The target is an anti-sigma-B factor antagonist from Planctomycetota: MLPSGMEIDINTGVATCKIDLPEVTHLEMQEMVDECMSLMRNDNIRNFVFDLEAVEFLASSCIGALVSFLQDIEHVKGKIAIANCKDNVSFLFKVTRLDSVFAIYDDVDDAIASF

The starting binder is a nanobody, numbered sequentially rather than by an antibody scheme: QVQLQESGGGLVQAGGSLTLSCAVSGLAFGKYIMGWFRQAPGKEREFVAAIIVSVGVTYYTDSVKGRFTISRDNAKNTVFLQMNSLKPEDTAVYYCAAISLYDILAMYNAEGYGYWGQGTQVTVSS

Modelled complex:
Amino acid sequence: MLPSGMEIDINTGVATCKIDLPEVTHLEMQEMVDECMSLMRNDNIRNFVFDLEAVEFLASSCIGALVSFLQDIEHVKGKIAIANCKDNVSFLFKVTRLDSVFAIYDDVDDAIASF
Amino acid sequence: QVQLQESGGGLVQAGGSLTLSCAVSGLAFGKYIMGWFRQAPGKEREFVAAIIVSVGVTYYTDSVKGRFTISRDNAKNTVFLQMNSLKPEDTAVYYCAAISLYDILAMYNAEGYGYWGQGTQVTVSS
């Protein structure tokens, strides 16, 4: 199985998921979400930070995968935070108005503190 | 078999209200954006409103903001369009439609929607 392009650090029940790809399409995002779903189901991780510092482009279909994951994590009373968005990625969340449902932070430390 | 069935259309006086319903079967309702489009005679089908079923985020064309409210009942796989303060220019056939959440940037365009209802007539008399 190919690597998802995501580095995961688990500390105190929070999975910090650094996406280490400059361009992310729906296939890569779905693999990343599937890995996070496995952590939720098998390791009882409930709180996730997606660190997008390396991401230059996020395809709009990735939003669909993230929303689907948010719905699943909310069923187990977990939370998702997004951190380190570059301007064009931030704009994608804004034009879809999904900045109203995803907690978006300037950096990972602020996202972690929100749990 | 995917099926979208609108109901609730009819004749109403200007200033009045109607509620449209769209019953959905044969698709995973929570993975879709549900939209309402309308088509007046001689015009193209135009976007009215949409809702992301899973998270409840809503979108409206400018001409209906503040007058129309889209909502859903996930237990009944049903989408609603509450239309208040109706004007004669709201007269059209109203269509319920579904688009995959993965195609969210196409939700304002009828061409992005893969499933359509048969339509229900709304007529607003002056």
């Amino acid at each position: 199985m190919l690597p998802s392009g995501m580095e995961i650090d688990i500390n105190t029940g929070v999975a910090t998921c650094k996406i280490d790809l400059p361009e992310v399409t729906h296939l890569e995002m779905q693999e990343m979400v599937d890995e996070c779903m496995s952590l939720m189901r098998n390791d009882n991780i409930r709180n996730f930070v997606f660190d997008l510092e390396a991401v230059e482009f996020l395809a709009s279909s990735c939003i669909g995968a993230l929303v689907s994951f948010l719905q699943d994590i909310e069923h187990v009373k977990g939370k998702i935070a997004i951190a380190n968005c570059k301007d064009n990625v931030s704009f994608l969340f804004k034009v879809t108005r999904l900045d109203s449902v995803f907690a978006i932070y300037d950096d990972v430390d602020d996202a972690i503190a929100s749990f | 078999q995917v099926q979208l069935q609108e109901s609730g259309g009819g004749l109403v006086q200007a200033g009045g209200s109607l509620t449209l319903s769209c019953a959905v079967s044969g698709l995973a309702f929570g993975k879709y954006i549900m939209g309402w489009f309308r088509q007046a005679p001689g015009k193209e089908r135009e976007f009215v409103a949409a809702i992301i079923v899973s998270v409840g985020v809503t979108y409206y064309t400018d001409s209906v903001k503040g007058r129309f409210t889209i909502s859903r009942d996930n237990a009944k796989n049903t989408v609603f369009l509450q239309m208040n303060s109706l004007k004669p220019e709201d007269t059209a056939v109203y269509y319920c439609a579904a688009i995959s959440l993965y195609d969210i940037l196409a939700m304002y365009n009828a061409e992005g929607y893969g499933y359509w209802g048969q339509g229900t007539q709304v007529t607003v008399s002056s």

Every structure and binding effect here is computed, and none has been measured.

Should the binder with S54N and Y59R bind worse than the starting design? Yes, it is predicted to bind far worse. Originally, binder S54 rests against target Q71, while binder Y59 lies on target T96 and R97 and hydrogen-bonds to the T96 backbone. The variant has no reliable pose. An arginine beside target R97 may be repelled, but this step cannot separate the swaps.

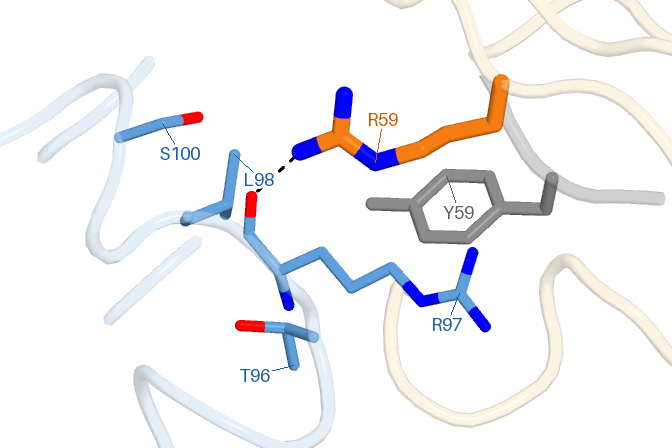
Y59R near target T96, R97, L98 and S100, with the old side chain gray, the new one orange and target residues blue. Throughout, dashed lines are the polar contacts of just the one model drawn; a bond that most other predictions lack is treated as absent in the text.

What consequence does L101R have for binding? Predicted binding becomes weaker. L101, in the binder's CDR3 loop, covers G64 and V67 on a target helix. With arginine the binder cannot be placed confidently, perhaps because this nonpolar patch offers nothing to compensate a buried charge.

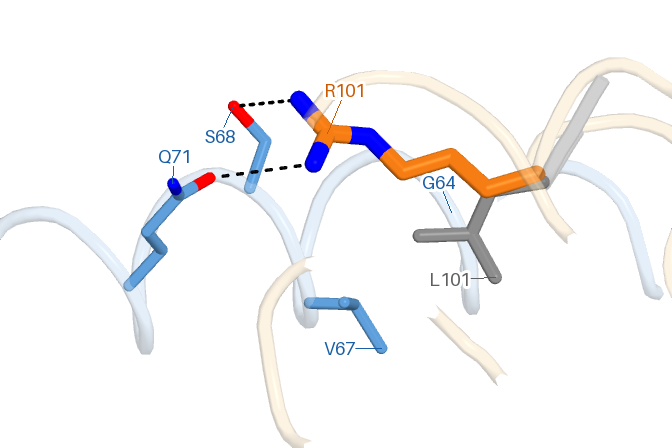
L101R beside target G64, V67, S68 and Q71.

How is binding affected by Y59R together with L101F? Very negatively, in the prediction. No dependable pose remains to show what replaces the tyrosine's hold on target T96 or the leucine's on target V67. Y59R has now appeared in two large losses, which makes it a suspect, though the bulkier phenylalanine could also contribute.

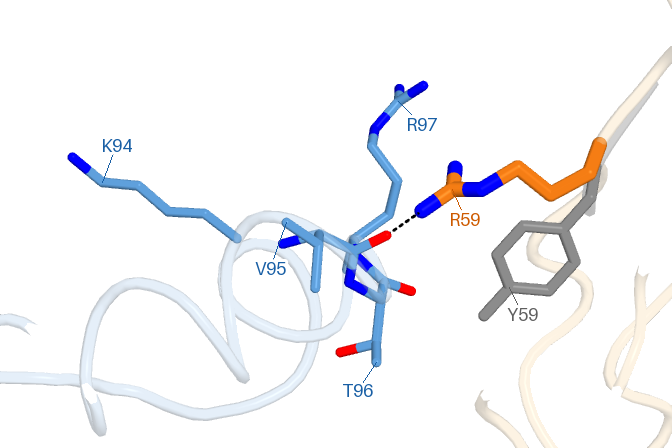
Y59R with target K94, V95, T96 and R97.

Does pairing I52Y with L105K help or harm? It harms predicted binding, so the starting design remains the running best. In CDR2, tyrosine packs against target V67 and L98, which isoleucine only grazes. Lysine, however, gives up the leucine's contacts with target S60 and L92, and binder I104 leaves target T96. Losing this CDR3 packing plausibly outweighs the gains, which include a salt bridge from binder K31 to target D72.

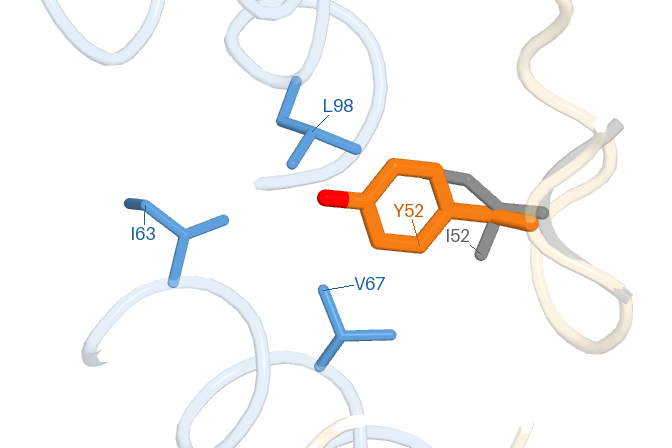
I52Y among target I63, V67 and L98.

Should A28P with M107R bind worse than the running best? No, it is expected to bind better, and both swaps are carried forward. Binder position 28, in CDR1, has no lasting target contact before or after. Neither does M107 in CDR3, but its replacement hydrogen-bonds to the backbone of target V95. Binder V55 also gains packing on target V101, and the backbone of binder T58 bonds to target R97. Arginine suits the exposed carbonyls at a helix end, though the proline may share the credit.

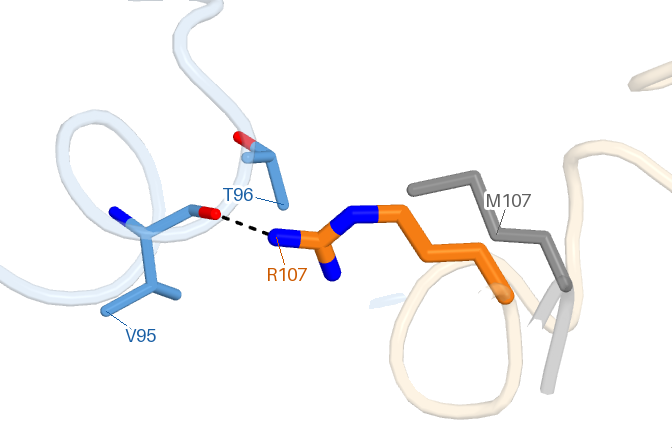
M107R next to target V95 and T96.

What follows from I52V and L105V? Modelled binding becomes much weaker. In the running best, binder I52 touches target L98, and binder L105 reaches target S60 and L92. The shorter valines may fall short of these partners, but the variant's pose is too uncertain to tell.

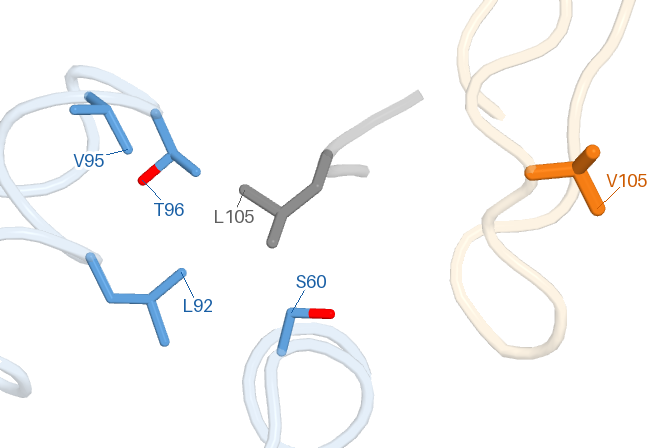
L105V laid onto the earlier design's pose, with target S60, L92, V95 and T96.

How does binding respond to S54G? Negatively, by prediction. This CDR2 serine sits against target Q71, whereas glycine hardly reaches it. Removing the side chain probably costs a small but useful contact, and may also loosen the loop.

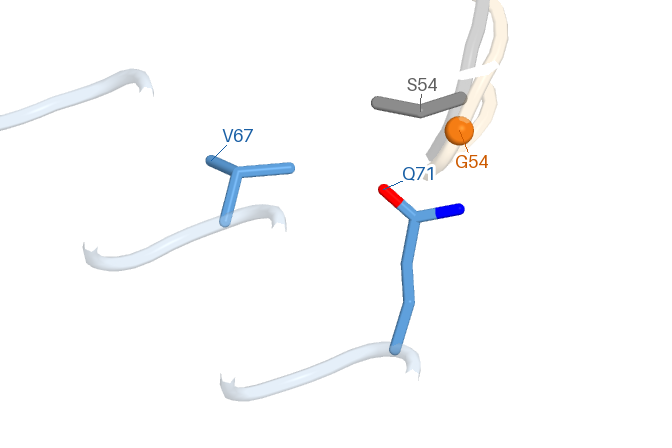
S54G near target V67 and Q71.

Is I52Y with Y102H a help or a harm? It does great harm to computed binding. Binder I52 starts out against target L98, and binder Y102, in CDR3, spreads over target H26, S61 and G64. The variant finds no convincing placement. Histidine's smaller, more polar ring may cover that surface poorly, although its effect is not isolated.

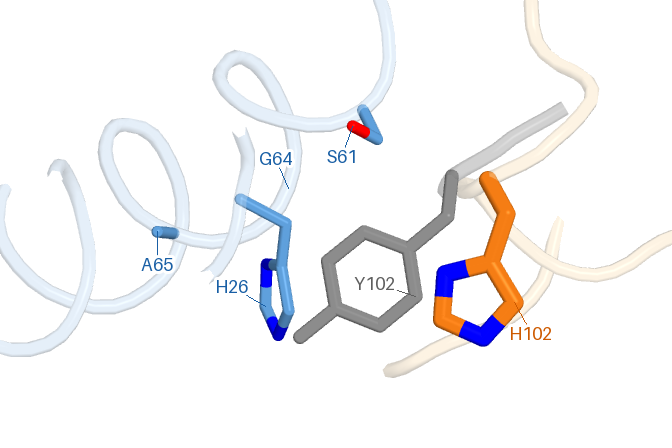
Y102H superimposed on the earlier design's pose, with target H26, S61, G64 and A65.

Would Y102L plus L105Y be expected to bind worse than the running best? Yes, far worse. The pose shifts, and leucine at binder position 102 keeps target H26 but loses S61 and G64. Tyrosine at 105 merely brushes target S60 and misses L92. Aromatic and aliphatic side chains apparently cannot trade places here.

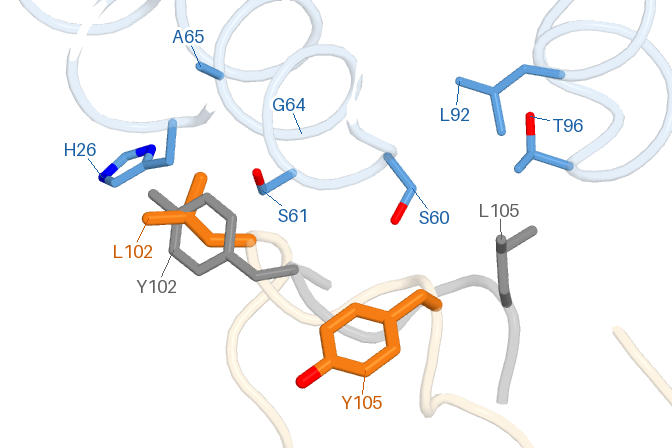
Y102L and L105Y with target H26, S60, S61, G64, A65, L92 and T96.

What does Y102A alone do to binding? Predicted binding becomes far weaker. Alanine removes the ring that lies across target H26, S61 and G64, and no trustworthy pose emerges. As a single swap, this step ties the loss to the tyrosine side chain itself.

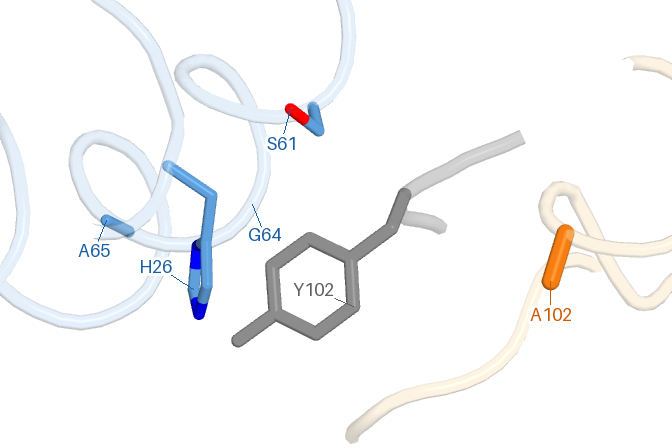
Y102A overlaid on the earlier design's pose, beside target H26, S61, G64 and A65.

How is binding affected by Y59S? Very negatively, as modelled. Serine keeps a hydroxyl, but is probably too short to bond to the backbone of target T96, and has no ring to lay on T96 and R97. The pose is unresolved, yet the result shows that this position can suffer without any added charge.

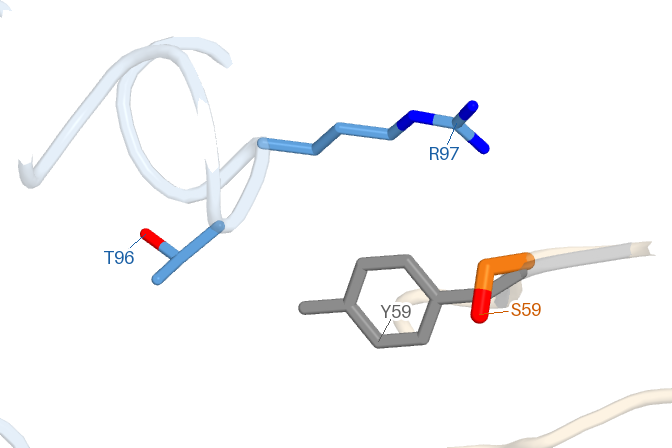
Y59S placed on the earlier design's pose, with target T96 and R97.

Do S54G and Y59T together help or harm? They harm predicted binding severely, leaving no clear pose. Glycine alone already loosens the contact with target Q71, and threonine, like serine, presumably lacks the tyrosine's reach toward target T96 and R97.

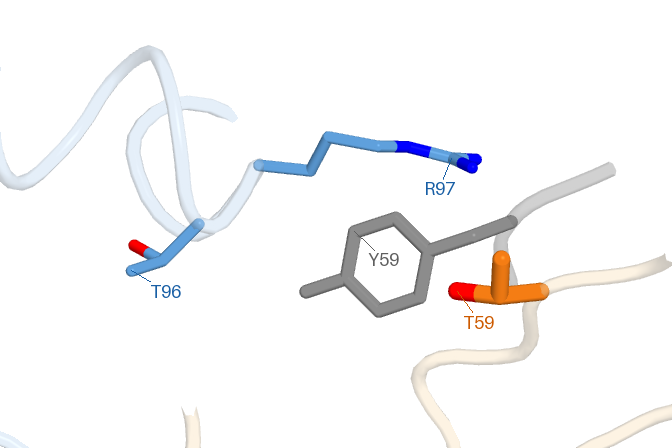
Y59T beside target T96 and R97.

Should the I104L variant bind worse than the running best? Yes, the prediction is far worse. Binder I104, in CDR3, presses against target T96, and the leucine variant has no settled placement. The two side chains match in size and are similarly nonpolar, so the position of the branch seems to matter.

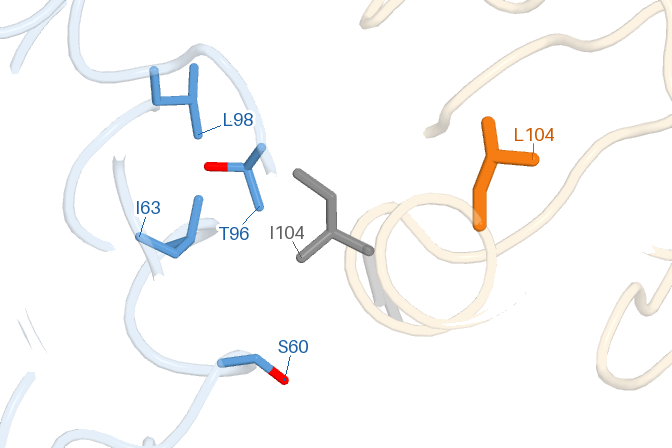
I104L mapped onto the earlier design's pose, among target S60, I63, T96 and L98.

What is the consequence of L101I with Y108V? Computed binding becomes much weaker. Binder L101 lies on target G64 and V67, while binder Y108 only skims target R97. Altered branching at 101 or lost support within CDR3 could be responsible, but without a credible pose the contacts cannot decide.

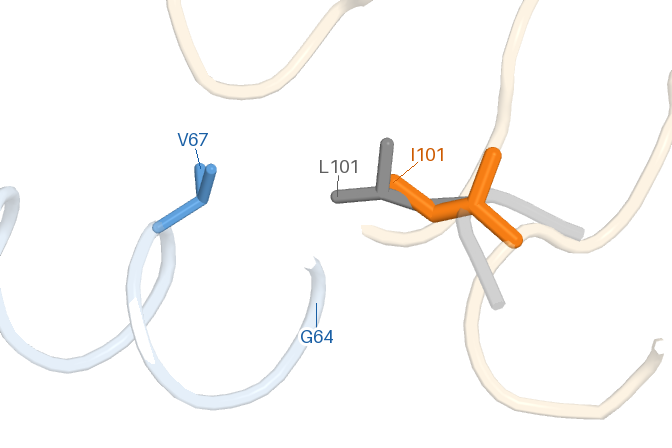
L101I set onto the earlier design's pose, near target G64 and V67.

How do A110P and G112A affect binding? Positively, in the prediction, and both join the running best. Neither CDR3 position holds a steady target contact before or after, so direct contacts do not explain the gain. Elsewhere, binder K31 gains a hydrogen bond to target S68 and a salt bridge with target D72, and binder Y102 extends onto target A65. Adding proline and removing glycine both restrict a backbone, which may steady the loop.

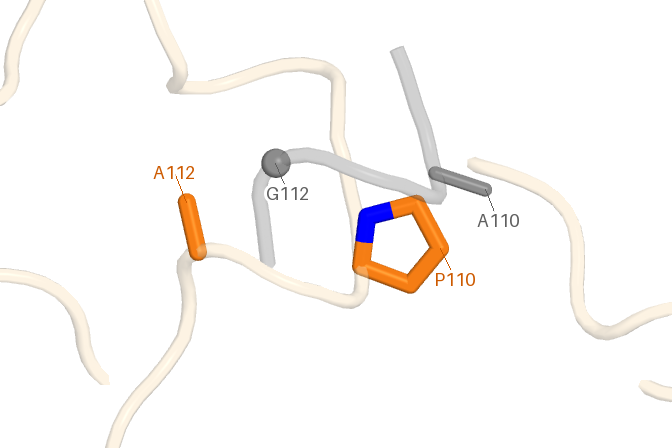
A110P and G112A, with no target residue close enough to be drawn.

Does L105M help or harm? It helps predicted binding and is kept. Methionine retains the contact with target S60 and exchanges target L92 for V95, while binder L101 gains target S68. A flexible, unbranched, nonpolar chain may fit here more easily than charged lysine, short valine or bulky tyrosine, though each of those comes with a second swap.

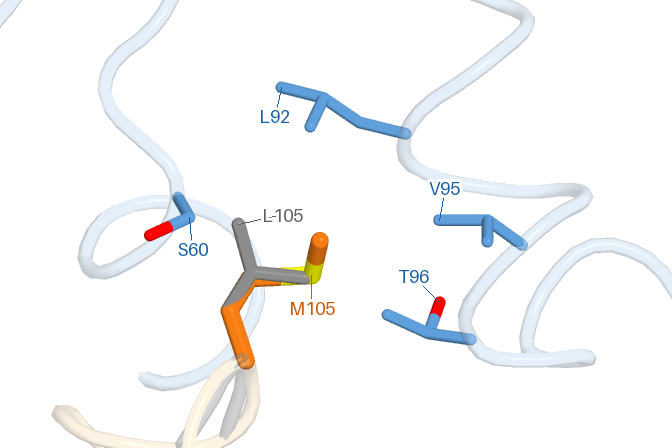
L105M among target S60, L92, V95 and T96.

Is Y102F expected to bind worse than the running best? Yes, it is. Phenylalanine still covers target H26, S61 and G64 but loses A65. Binder I104 picks up target I63, yet binder K31 loses its salt bridge and binder L101 leaves target S68. The hydroxyl may therefore help seat the wider interface.

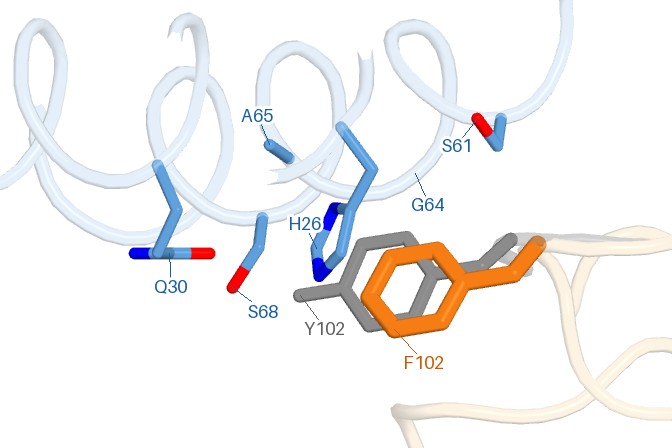
Y102F with target H26, Q30, S61, G64, A65 and S68.

What happens to binding with I52L and Y102S? It is predicted to weaken. Leucine scarcely meets target L98, and serine replaces the ring's broad packing with glancing contact at target S60 and S61. Binder K31 loses target S68 and D72, and binder V55 loses target V67, although binder I104 gains target I63. The contacts do not explain why this loss is milder than that of Y102A, which is made in an earlier design.

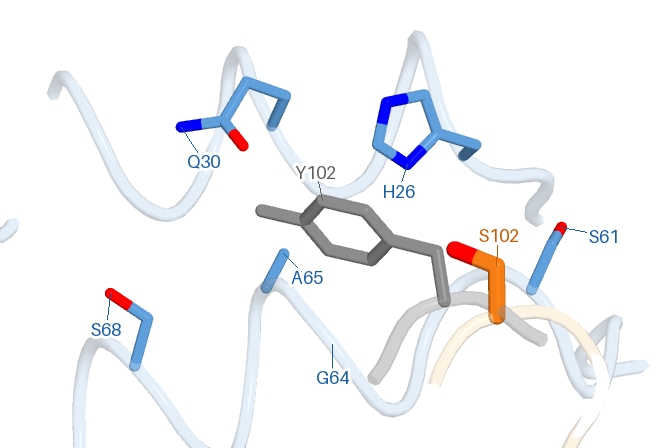
Y102S with target H26, Q30, S61, G64, A65 and S68.

The overall best carries A28P, L105M, M107R, A110P and G112A, and is predicted to bind far better than the start, with a confidently modelled interface: QVQLQESGGGLVQAGGSLTLSCAVSGLPFGKYIMGWFRQAPGKEREFVAAIIVSVGVTYYTDSVKGRFTISRDNAKNTVFLQMNSLKPEDTAVYYCAAISLYDIMARYNPEAYGYWGQGTQVTVSS

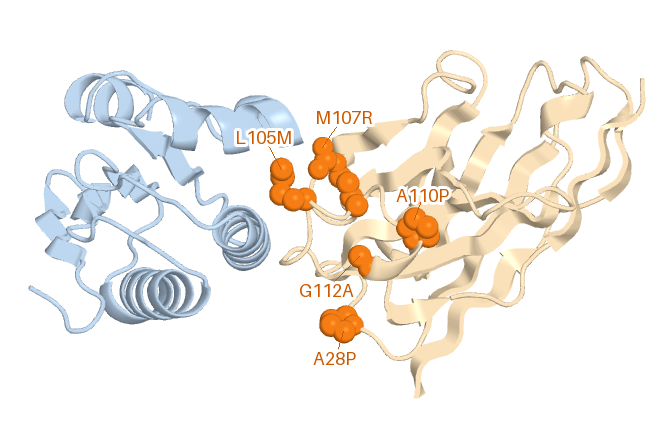
The whole final complex, with the target pale blue, the binder pale orange and side chains that differ from the start as orange spheres.

For this target, the predictions favor a CDR3 that lays closely fitting, largely nonpolar side chains across the helices. That means leucine at binder position 101 over target G64, V67 and S68, and tyrosine at 102 over target H26, S61, G64 and A65. It also means isoleucine at 104 against target T96, and methionine at 105 against target S60 and V95.

Around this core, they favor hydrogen bonds to the target backbone, from binder Y59 to target T96 and from binder R107 to target V95. Binder K31 pairs with target S68 and D72, and the backbone of binder T58 bonds to target R97. Binder I52, S54 and V55 add packing from CDR2. Backbone-restricting residues away from the interface also accompany predicted gains.

The predictions discourage arginine at binder position 101, replacing either tyrosine at 59 or 102, and trimming S54 to glycine. Even conservative swaps deserve caution, since both I104L and Y102F weaken modelled binding.